# Nanobody designs against a DUF86 domain-containing protein

Target, a DUF86 domain-containing protein from Pseudomonadota: MKRAELRIPEYIAHILEAIGRIAQYTEAMDEESFLRNILVQDAVIRNIEVIGEAACNIERASPAFIADHHGTPWSTMIAMRNRVSHGYMTINFSLVWKTLQNDLPALAKPIRALRDHG

Starting nanobody, numbered sequentially along the chain: QVQLVETGGGLVQPGGSLKLSCAASGSISDFEAVGWYRQAPGKQRELVATMFSGGSTISEDSVKGRFTISRDNAKNTVYLQMNSLKPEDTAVYYCNALEVAPKIKHYWGQGTQVTVSS

Modelled complex:
């Protein structure tokens, strides 16, 4: 087993915690309140970046792991990160909010299953 | 059904301390996060402190250094130690547990009143 593969459980844990952090930060919010709260926006962006980077790290560590778990939405996690990583362009926070509503819930079950079963 | 029951609220003088307890009917180790929110009259509910399953914590800036979250998995109980209490800490305090799978879902207690007054 390659040394990089030994870190995959850590990367999965990072994704789960990032999902949890976003859920805790935004629980009391609707879109209007999210668009007005710069601190929560920044915290959400950071955790979206964590989700995508951890997915990339798993792919680098073991392309076989990705292939063995093709039901996990790896491309969705990477696409989420890309929405916040365009450096010189203004981030579209309405799109970020829609990502939290539409894409984030779809990650929870598959990622929890990876932690629990391997 | 998960039930959360808060205790430990009450009336306290400025500078005083209280310890809140939240007893869960299920295993708190099954939640991705457990923690505390508060709501003062006329204000939105806000996150106070959260502990994630991996042991990391977050807390709202105004309570850092004064409030400490902890848990006892054997007793299925989450605690909030509140020190150096100020009148602005007056609120109903709610226990929260976050389930991330199969769906992202928050569970809430009924709340316990904390009043900081001379």
């Amino acid at each position: 087993m390659k040394r990089a593969e030994l870190r995959i459980p850590e990367y999965i844990a990072h994704i789960l915690e990032a999902i949890g952090r976003i859920a805790q930060y935004t629980e009391a919010m609707d879109e209007e309140s999210f668009l007005r709260n710069i601190l929560v926006q920044d915290a959400v962006i950071r955790n979206i970046e964590v989700i995508g980077e951890a997915a990339c790290n798993i792919e680098r560590a073991s392309p076989a792991f990705i292939a063995d778990h093709h039901g996990t939405p790896w491309s969705t996690m990477i696409a989420m990160r890309n929405r916040v990583s365009h450096g010189y362009m203004t981030i579209n926070f309405s799109l970020v909010w829609k990502t939290l509503q539409n894409d984030l819930p779809a990650l929870a079950k598959p990622i929890r299953a990876l932690r629990d079963h391997g | 059904q998960v039930q959360l029951v808060e205790t430990g609220g009450g009336l306290v003088q400025p500078g005083g301390s209280l310890k809140l307890s939240c007893a869960a009917s299920g295993s708190i180790s099954d939640f991705e996060a457990v923690g505390w929110y508060r709501q003062a009259p006329g204000k939105q509910r806000e996150l106070v402190a959260t502990m994630f399953s991996g042991g990391s914590t977050i807390s709202e800036d105004s309570v850092k250094g004064r409030f400490t979250i902890s848990r006892d998995n054997a007793k299925n109980t989450v605690y909030l130690q509140m020190n150096s209490l100020k009148p602005e800490d007056t609120a109903v305090y709610y226990c929260n547990a976050l389930e991330v799978a199969p769906k992202i879902k928050h569970y809430w207690g009924q709340g316990t009143q904390v009043t900081v007054s001379s």

All structures and binding effects were computed, and none was measured.

## Aspartate 30 to asparagine, asparagine 96 to glycine

The starting nanobody was the first reference. Its Asp30, in CDR1, grazed target Arg112, and its Asn96, in CDR3, grazed target Gln24. The variant was predicted to bind neither more strongly nor more weakly, so the reference stayed.

Asn30 made a backbone hydrogen bond to target Arg112, while Gly96 had no steady contact. The pose shifted, and CDR1 and CDR2 gained backbone hydrogen bonds to target Arg115 as binder Glu32 lost its salt bridge there. Gains and losses may have cancelled.

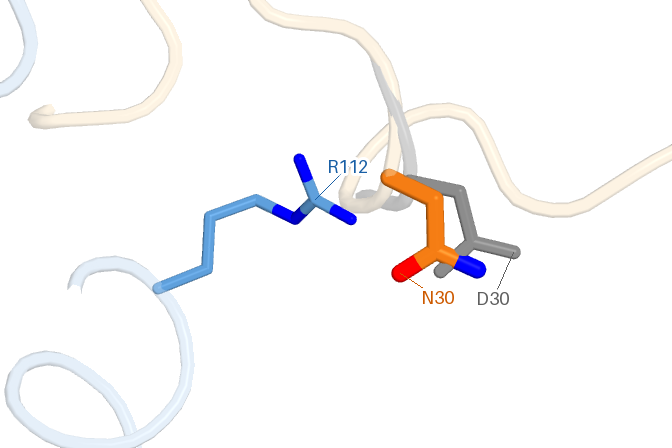
Aspartate 30 to asparagine near target Arg112, with the old binder overlaid on the new pose, the old side chain gray, the new one orange and the target blue. The close-ups each come from a single predicted structure, whose polar contacts are dashed; the text counts only contacts that most of the models share.

## Asparagine 96 to leucine, alanine 101 to isoleucine

In CDR3, Asn96 lay at the edge of target Gln24, and Ala101 rested against target Lys109 and Arg112. Upon these changes, the complex was predicted to form far less readily.

No reliable pose emerged. Leucine may have been too bulky and nonpolar beside the target's glutamine, but the pair did not separate the two effects.

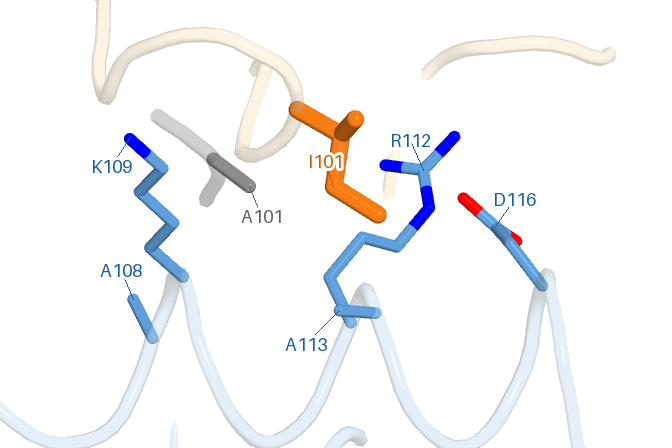
Alanine 101 to isoleucine, overlaid on the earlier pose near target Lys109 and Arg112.

## Proline 102 to aspartate, lysine 103 to threonine

Further along CDR3, Pro102 brushed target Lys109, and Lys103 had no lasting contact. This variant's affinity probably rose above that of the reference, which it replaced.

Asp102 only grazed target Ala108 and Lys109, and Thr103 only target Pro105 and Ala108. Their neighbors gained more: binder Val100 packed against target Ile19 and made a backbone hydrogen bond to target Arg112, while binder Ala101 bonded backbone to backbone with target Lys109. Binder Arg45 lost its salt bridge to target Glu27. The loop may have settled better without proline, or its more negative charge may have suited this basic patch.

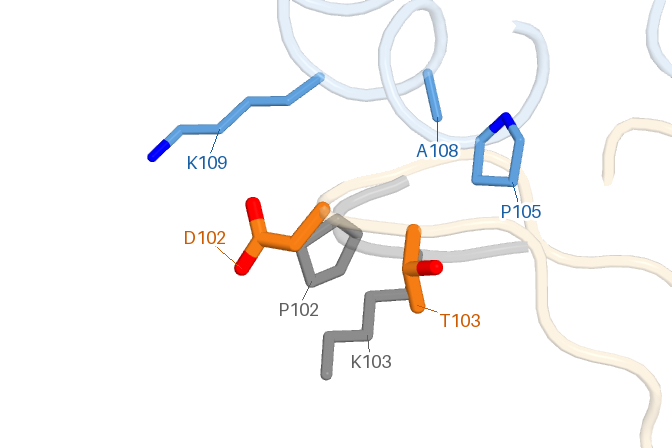
Proline 102 to aspartate and lysine 103 to threonine beside target Pro105, Ala108 and Lys109.

## Asparagine 96 to glutamine

In the new reference, binder Asn96 hydrogen-bonded to target Gln24. Predicted binding by the glutamine variant trailed far behind.

Gln96 kept that bond, but framework Tyr37 lost its hydrogen bonds to target Gln24, and CDR2 Phe52 left target Glu17. The longer side chain probably crowded this site, consistent with glycine being tolerated and the leucine design faring poorly.

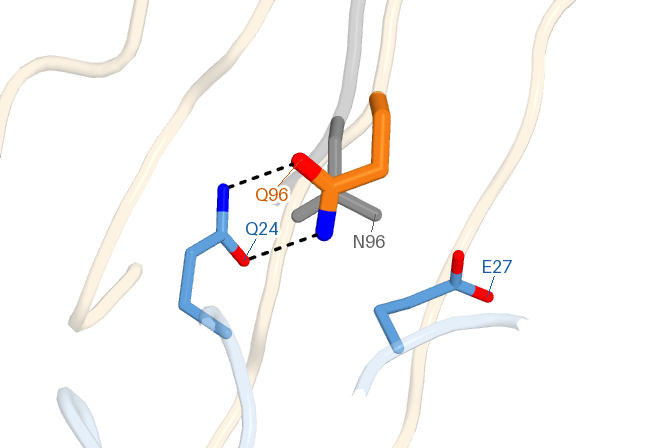
Asparagine 96 to glutamine beside target Gln24 and Glu27.

## Glutamate 32 to phenylalanine, histidine 106 to isoleucine

CDR1 Glu32 skimmed target Leu16. CDR3 His106 lay against target Ala23, Gln24 and Glu27 and hydrogen-bonded to the glutamine. The predicted effect of the pair on binding was strongly detrimental.

The variant could not be placed with confidence. Isoleucine could not supply histidine's side-chain hydrogen bond, and phenylalanine added bulk, so either might have been responsible.

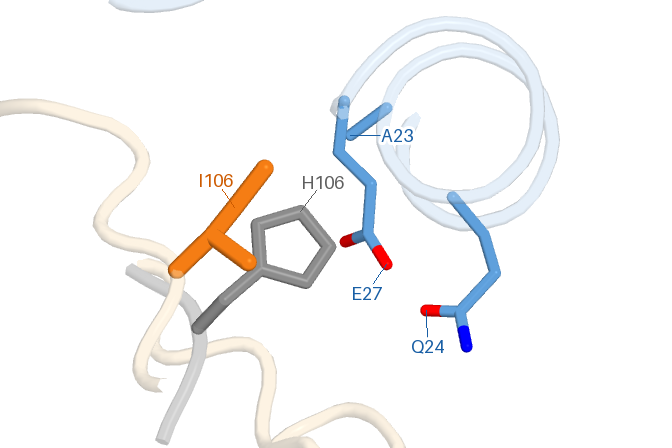
Histidine 106 to isoleucine beside target Ala23, Gln24 and Glu27.

## Leucine 98 to tyrosine

CDR3 Leu98 sat against target Gly20, Ala23 and Gln24. With tyrosine there, predicted binding went down sharply.

No dependable pose was found. Glycine and alanine left a shallow patch on the target helix, which leucine probably filled more comfortably than a longer, polar-tipped side chain could.

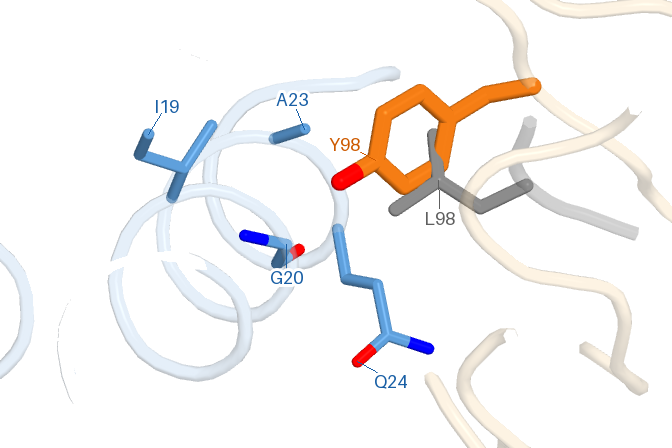
Leucine 98 to tyrosine near target Gly20, Ala23 and Gln24.

## Valine 100 to isoleucine

CDR3 Val100 touched target Ile19 and Ala108 and made a backbone hydrogen bond to target Arg112. The isoleucine variant was the stronger binder in the prediction and became the reference.

Ile100 kept those contacts and also reached target Leu16, while binder His106 gained a hydrogen bond to target Glu27. The extra carbon probably filled the hydrophobic patch better while preserving valine's branched shape.

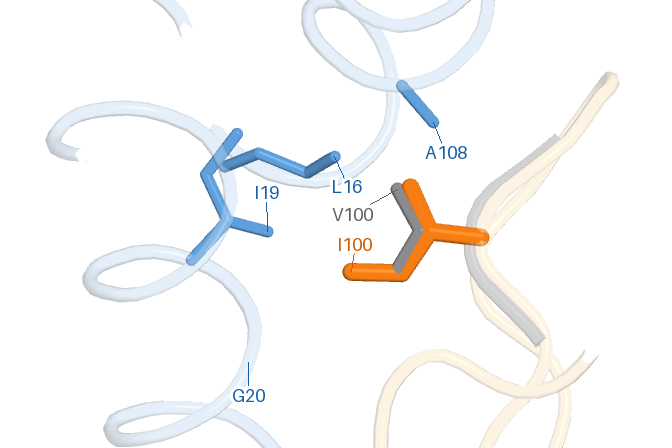
Valine 100 to isoleucine among target Leu16, Ile19 and Ala108.

## Isoleucine 58 to leucine, isoleucine 104 to arginine

CDR2 Ile58 leaned on target Tyr25, and CDR3 Ile104 on target Ile19, Leu104 and Pro105. After both changes, the modelled complex formed much less readily.

The pose was uncertain. Putting a charge into a nonpolar patch seemed the likelier cause, although the milder change at binder position 58 was not tested alone.

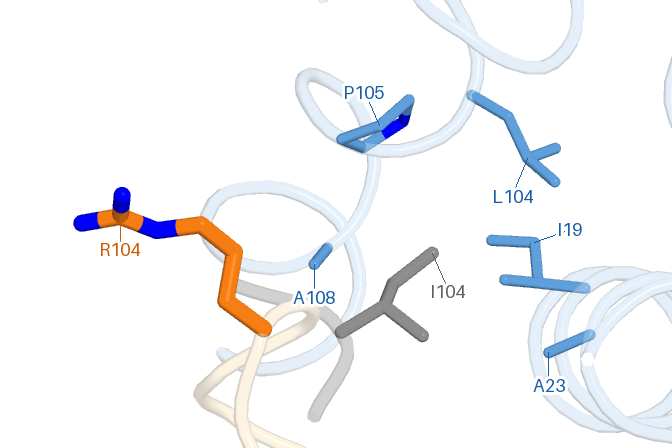
Isoleucine 104 to arginine, overlaid on the earlier pose near target Ile19, Leu104 and Pro105.

## Glutamate 32 to aspartate

In this reference, CDR1 Glu32 packed against target Leu16. The aspartate variant's affinity probably stayed level, and the change was not kept.

The shorter Asp32 left that leucine and only brushed target Arg112 and Arg115, suggesting that the lost contact had contributed little.

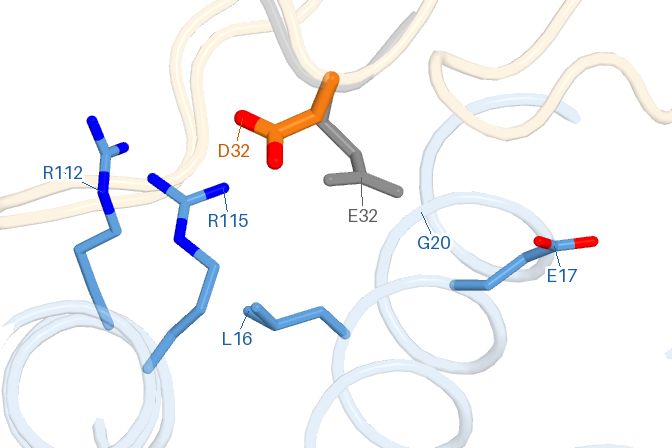
Glutamate 32 to aspartate near target Leu16, Arg112 and Arg115.

## Glutamate 32 to aspartate, glycine 54 to serine

Binder Glu32 still rested on target Leu16, while CDR2 Gly54 had no steady contact. Computed binding by this variant surpassed that of the reference, and both changes were carried forward.

Ser54 hydrogen-bonded to target Glu17, and binder Ile58 gained packing against target Arg21. Asp32 merely grazed target Arg112. Since aspartate alone had been neutral, the gain probably came from serine, whose small hydroxyl group suited the target's carboxylate.

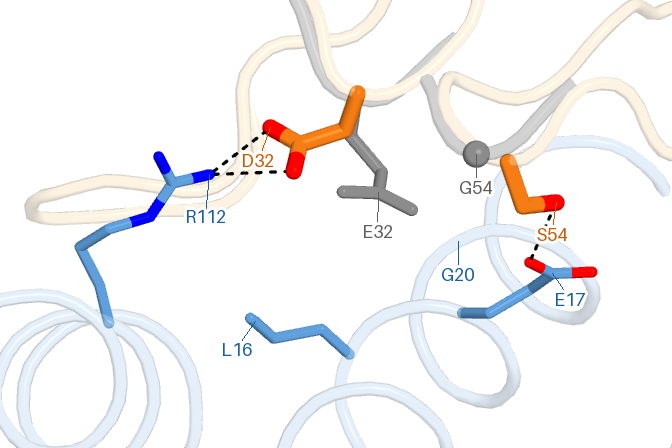
Glutamate 32 to aspartate and glycine 54 to serine near target Leu16, Glu17 and Arg112.

## Alanine 101 to isoleucine, aspartate 102 to glutamate

Binder Ala101 bonded backbone to backbone with target Lys109, and binder Asp102 lightly touched target Ala108 and Lys109. The predicted effect on binding was neutral, so the reference stood.

Ile101 kept the backbone bond and packed against target Arg112, while Glu102 formed a salt bridge with target Lys109. Such contacts may have paid little because exposed charges were already well served by water. The tolerance of isoleucine here also cast suspicion on Leu96 in the earlier pair.

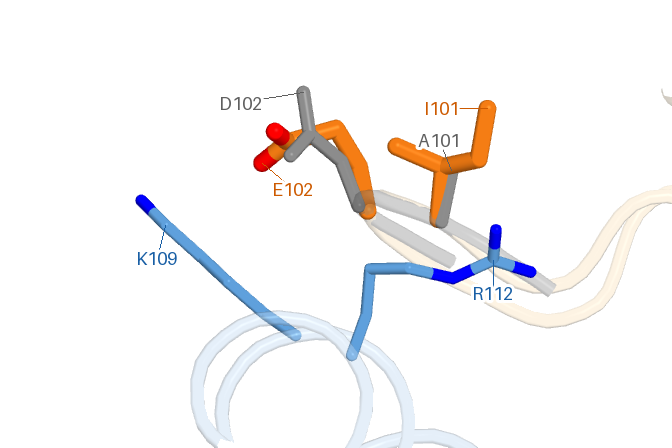
Alanine 101 to isoleucine and aspartate 102 to glutamate beside target Lys109 and Arg112.

## Serine 56 to isoleucine, leucine 98 to arginine

CDR2 Ser56 hydrogen-bonded to target Glu17 and Arg21, and CDR3 Leu98 covered target Gly20, Ala23 and Gln24. With both replaced, predicted binding fell steeply.

No convincing pose remained. Isoleucine lacked serine's hydroxyl, and arginine, like tyrosine before it, was probably too long and polar for leucine's site. Either could explain the loss.

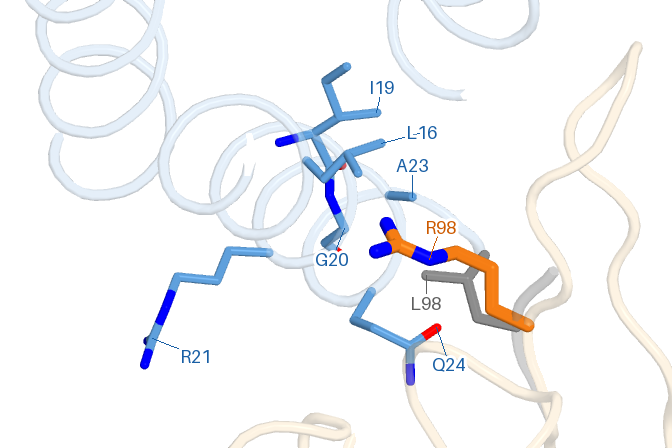
Leucine 98 to arginine, overlaid on the earlier pose near target Gly20, Ala23 and Gln24.

## Serine 56 to tyrosine, aspartate 102 to leucine

Binder Ser56 bridged target Glu17 and Arg21, while binder Asp102 skirted target Ala108 and Lys109. The variant was predicted to be by far the weaker binder.

Tyr56 packed against target Arg21 without serine's hydrogen bonds, Leu102 packed against target Lys109, and binder Asn96 lost its bond to target Gln24. Packing apparently could not replace polar complementarity, though the two changes were not separated.

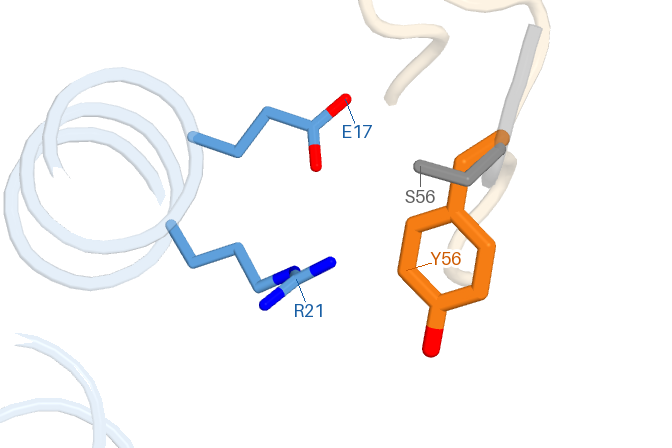
Serine 56 to tyrosine beside target Glu17 and Arg21.

## Serine 56 to arginine, alanine 101 to glutamate

These changes replaced the binder serine bonded to target Glu17 and Arg21 and the binder alanine whose backbone met target Lys109. The complex was expected to form far less readily.

Arg56 brought a positive charge close to target Arg21, and binder Asn96 again lost its bond to target Gln24. Glu101 retained the backbone bond. Lost serine bonds, compounded here by repulsion, seemed the likelier cause, though this was not isolated.

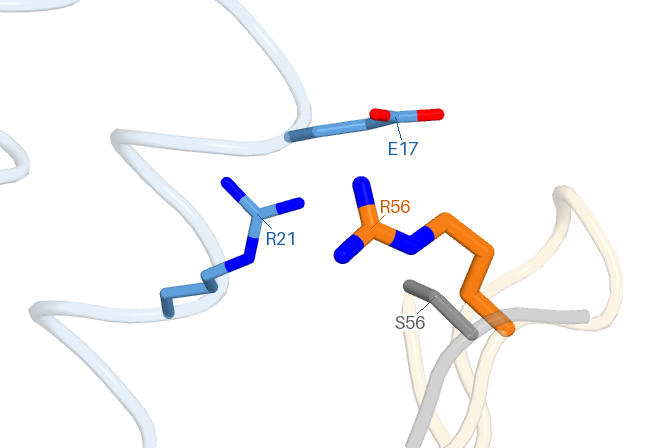
Serine 56 to arginine beside target Glu17 and Arg21.

## Threonine 50 to histidine, histidine 106 to asparagine

CDR2 Thr50 packed against target Gln24 and hydrogen-bonded to it. CDR3 His106 bonded to target Gln24 and Glu27 and touched target Ala23. The variant's affinity probably sank far below the reference.

The nanobody adopted a different pose, with His50 bonded to target Ser75 and Asn106 making no steady contact. Changing both partners of target Gln24 probably removed the anchor for the original arrangement.

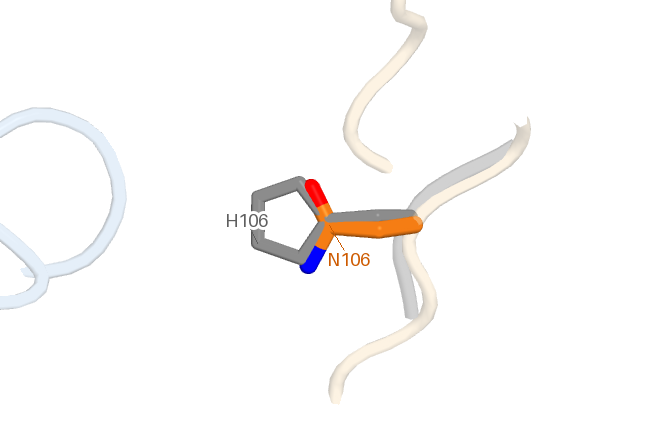
Histidine 106 to asparagine, with the old binder overlaid on the new pose and no target residue near enough to draw.

## Isoleucine 104 to aspartate

CDR3 Ile104 nestled against target Ile19, Leu104 and Pro105. Modelled binding by the aspartate variant lagged well behind the reference.

Asp104 held no steady contact, and binder Ser56 and Ile58 both lost target Arg21. As suspected with arginine, a charged group probably could not stand in for hydrophobic packing.

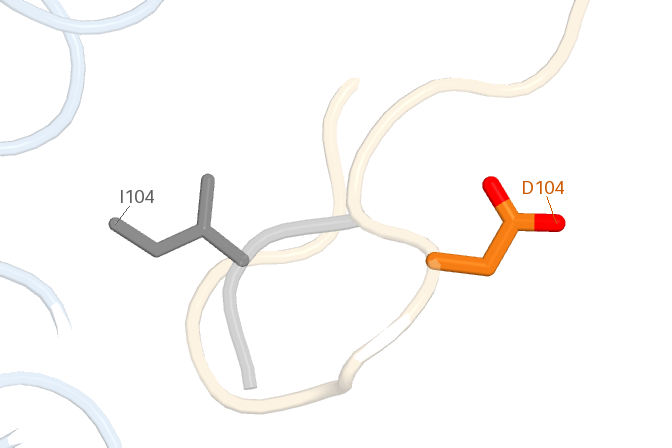
Isoleucine 104 to aspartate, with the old binder overlaid on the new pose and no target residue near enough to draw.

## Isoleucine 104 to tyrosine

Here an aromatic ring replaced the binder isoleucine lying against target Ile19, Leu104 and Pro105. The computed effect on binding was highly unfavorable.

Of those partners, Tyr104 kept only Pro105. Binder Ala101 and His106 gained some packing, but binder Arg45, Leu47 and Ile58 lost contacts. The patch seemed to require a compact aliphatic shape as well as nonpolar character.

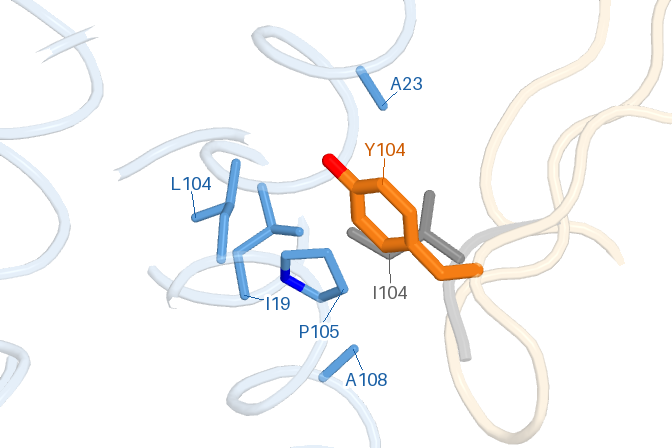
Isoleucine 104 to tyrosine near target Ile19, Leu104 and Pro105.

## Aspartate 32 to tryptophan

CDR1 Asp32 made only glancing contact with target Arg112. With tryptophan there, predicted binding dropped sharply.

Trp32 hydrogen-bonded to the backbone of target Leu16 and packed against target Leu16, Ile19, Ala108 and Arg112. Despite these and other gains, binder Ala33 and Leu47 lost target Gln24, and binder Arg45 lost target Ala28. The ring may have disturbed the central fit, which would also agree with the poor showing of the Phe32 design.

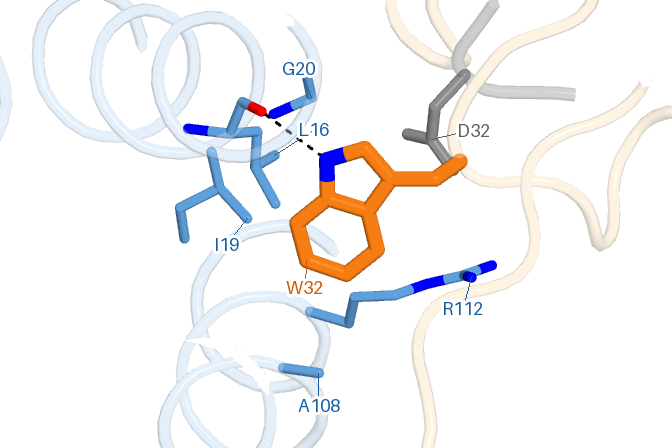
Aspartate 32 to tryptophan among target Leu16, Ile19, Ala108 and Arg112.

## The resulting design and what the predictions favored

The best design combined glutamate 32 to aspartate, glycine 54 to serine, valine 100 to isoleucine, proline 102 to aspartate and lysine 103 to threonine. It was predicted to bind far better than the start, with a confidently modelled interface.

Final nanobody: QVQLVETGGGLVQPGGSLKLSCAASGSISDFDAVGWYRQAPGKQRELVATMFSSGSTISEDSVKGRFTISRDNAKNTVYLQMNSLKPEDTAVYYCNALEIADTIKHYWGQGTQVTVSS

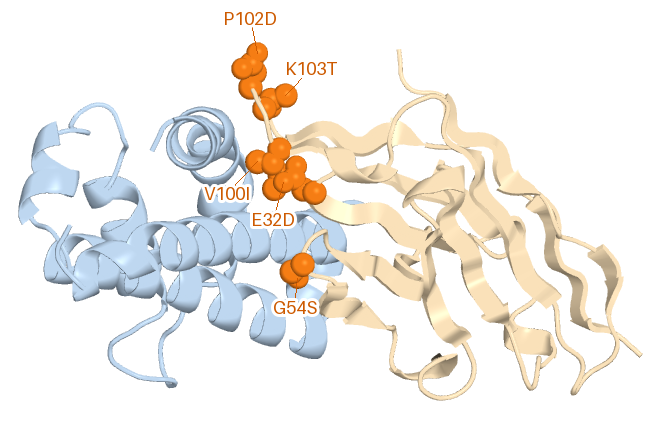
The final complex, with the target pale blue, the binder pale orange and the side chains that differ from the start as orange spheres.

The predictions favored a close polar fit around target Gln24, supplied by binder Tyr37, Thr50, Asn96 and His106. They also favored aliphatic side chains on the adjoining nonpolar surface: binder Leu98 over target Gly20 and Ala23, binder Ile100 against target Ile19 and Ala108, and binder Ile104 against target Ile19, Leu104 and Pro105.

In CDR2, small hydroxyl side chains at 54 and 56 suited target Glu17, with Ser56 also reaching target Arg21, beside packing by binder Phe52 and Ile58. Near target Lys109 and Arg112, backbone hydrogen bonds from binder positions 100 and 101 and an acidic residue at 102 accompanied the better designs.

The predictions argued against larger residues at binder positions 96 and 98, charged or aromatic residues at 104, and a large ring at 32. Every design replacing binder Ser56, Thr50 or His106 also fared poorly, though always with a second change. Added contacts at the rim did not appear to make up for disturbing the fit around target Gln24.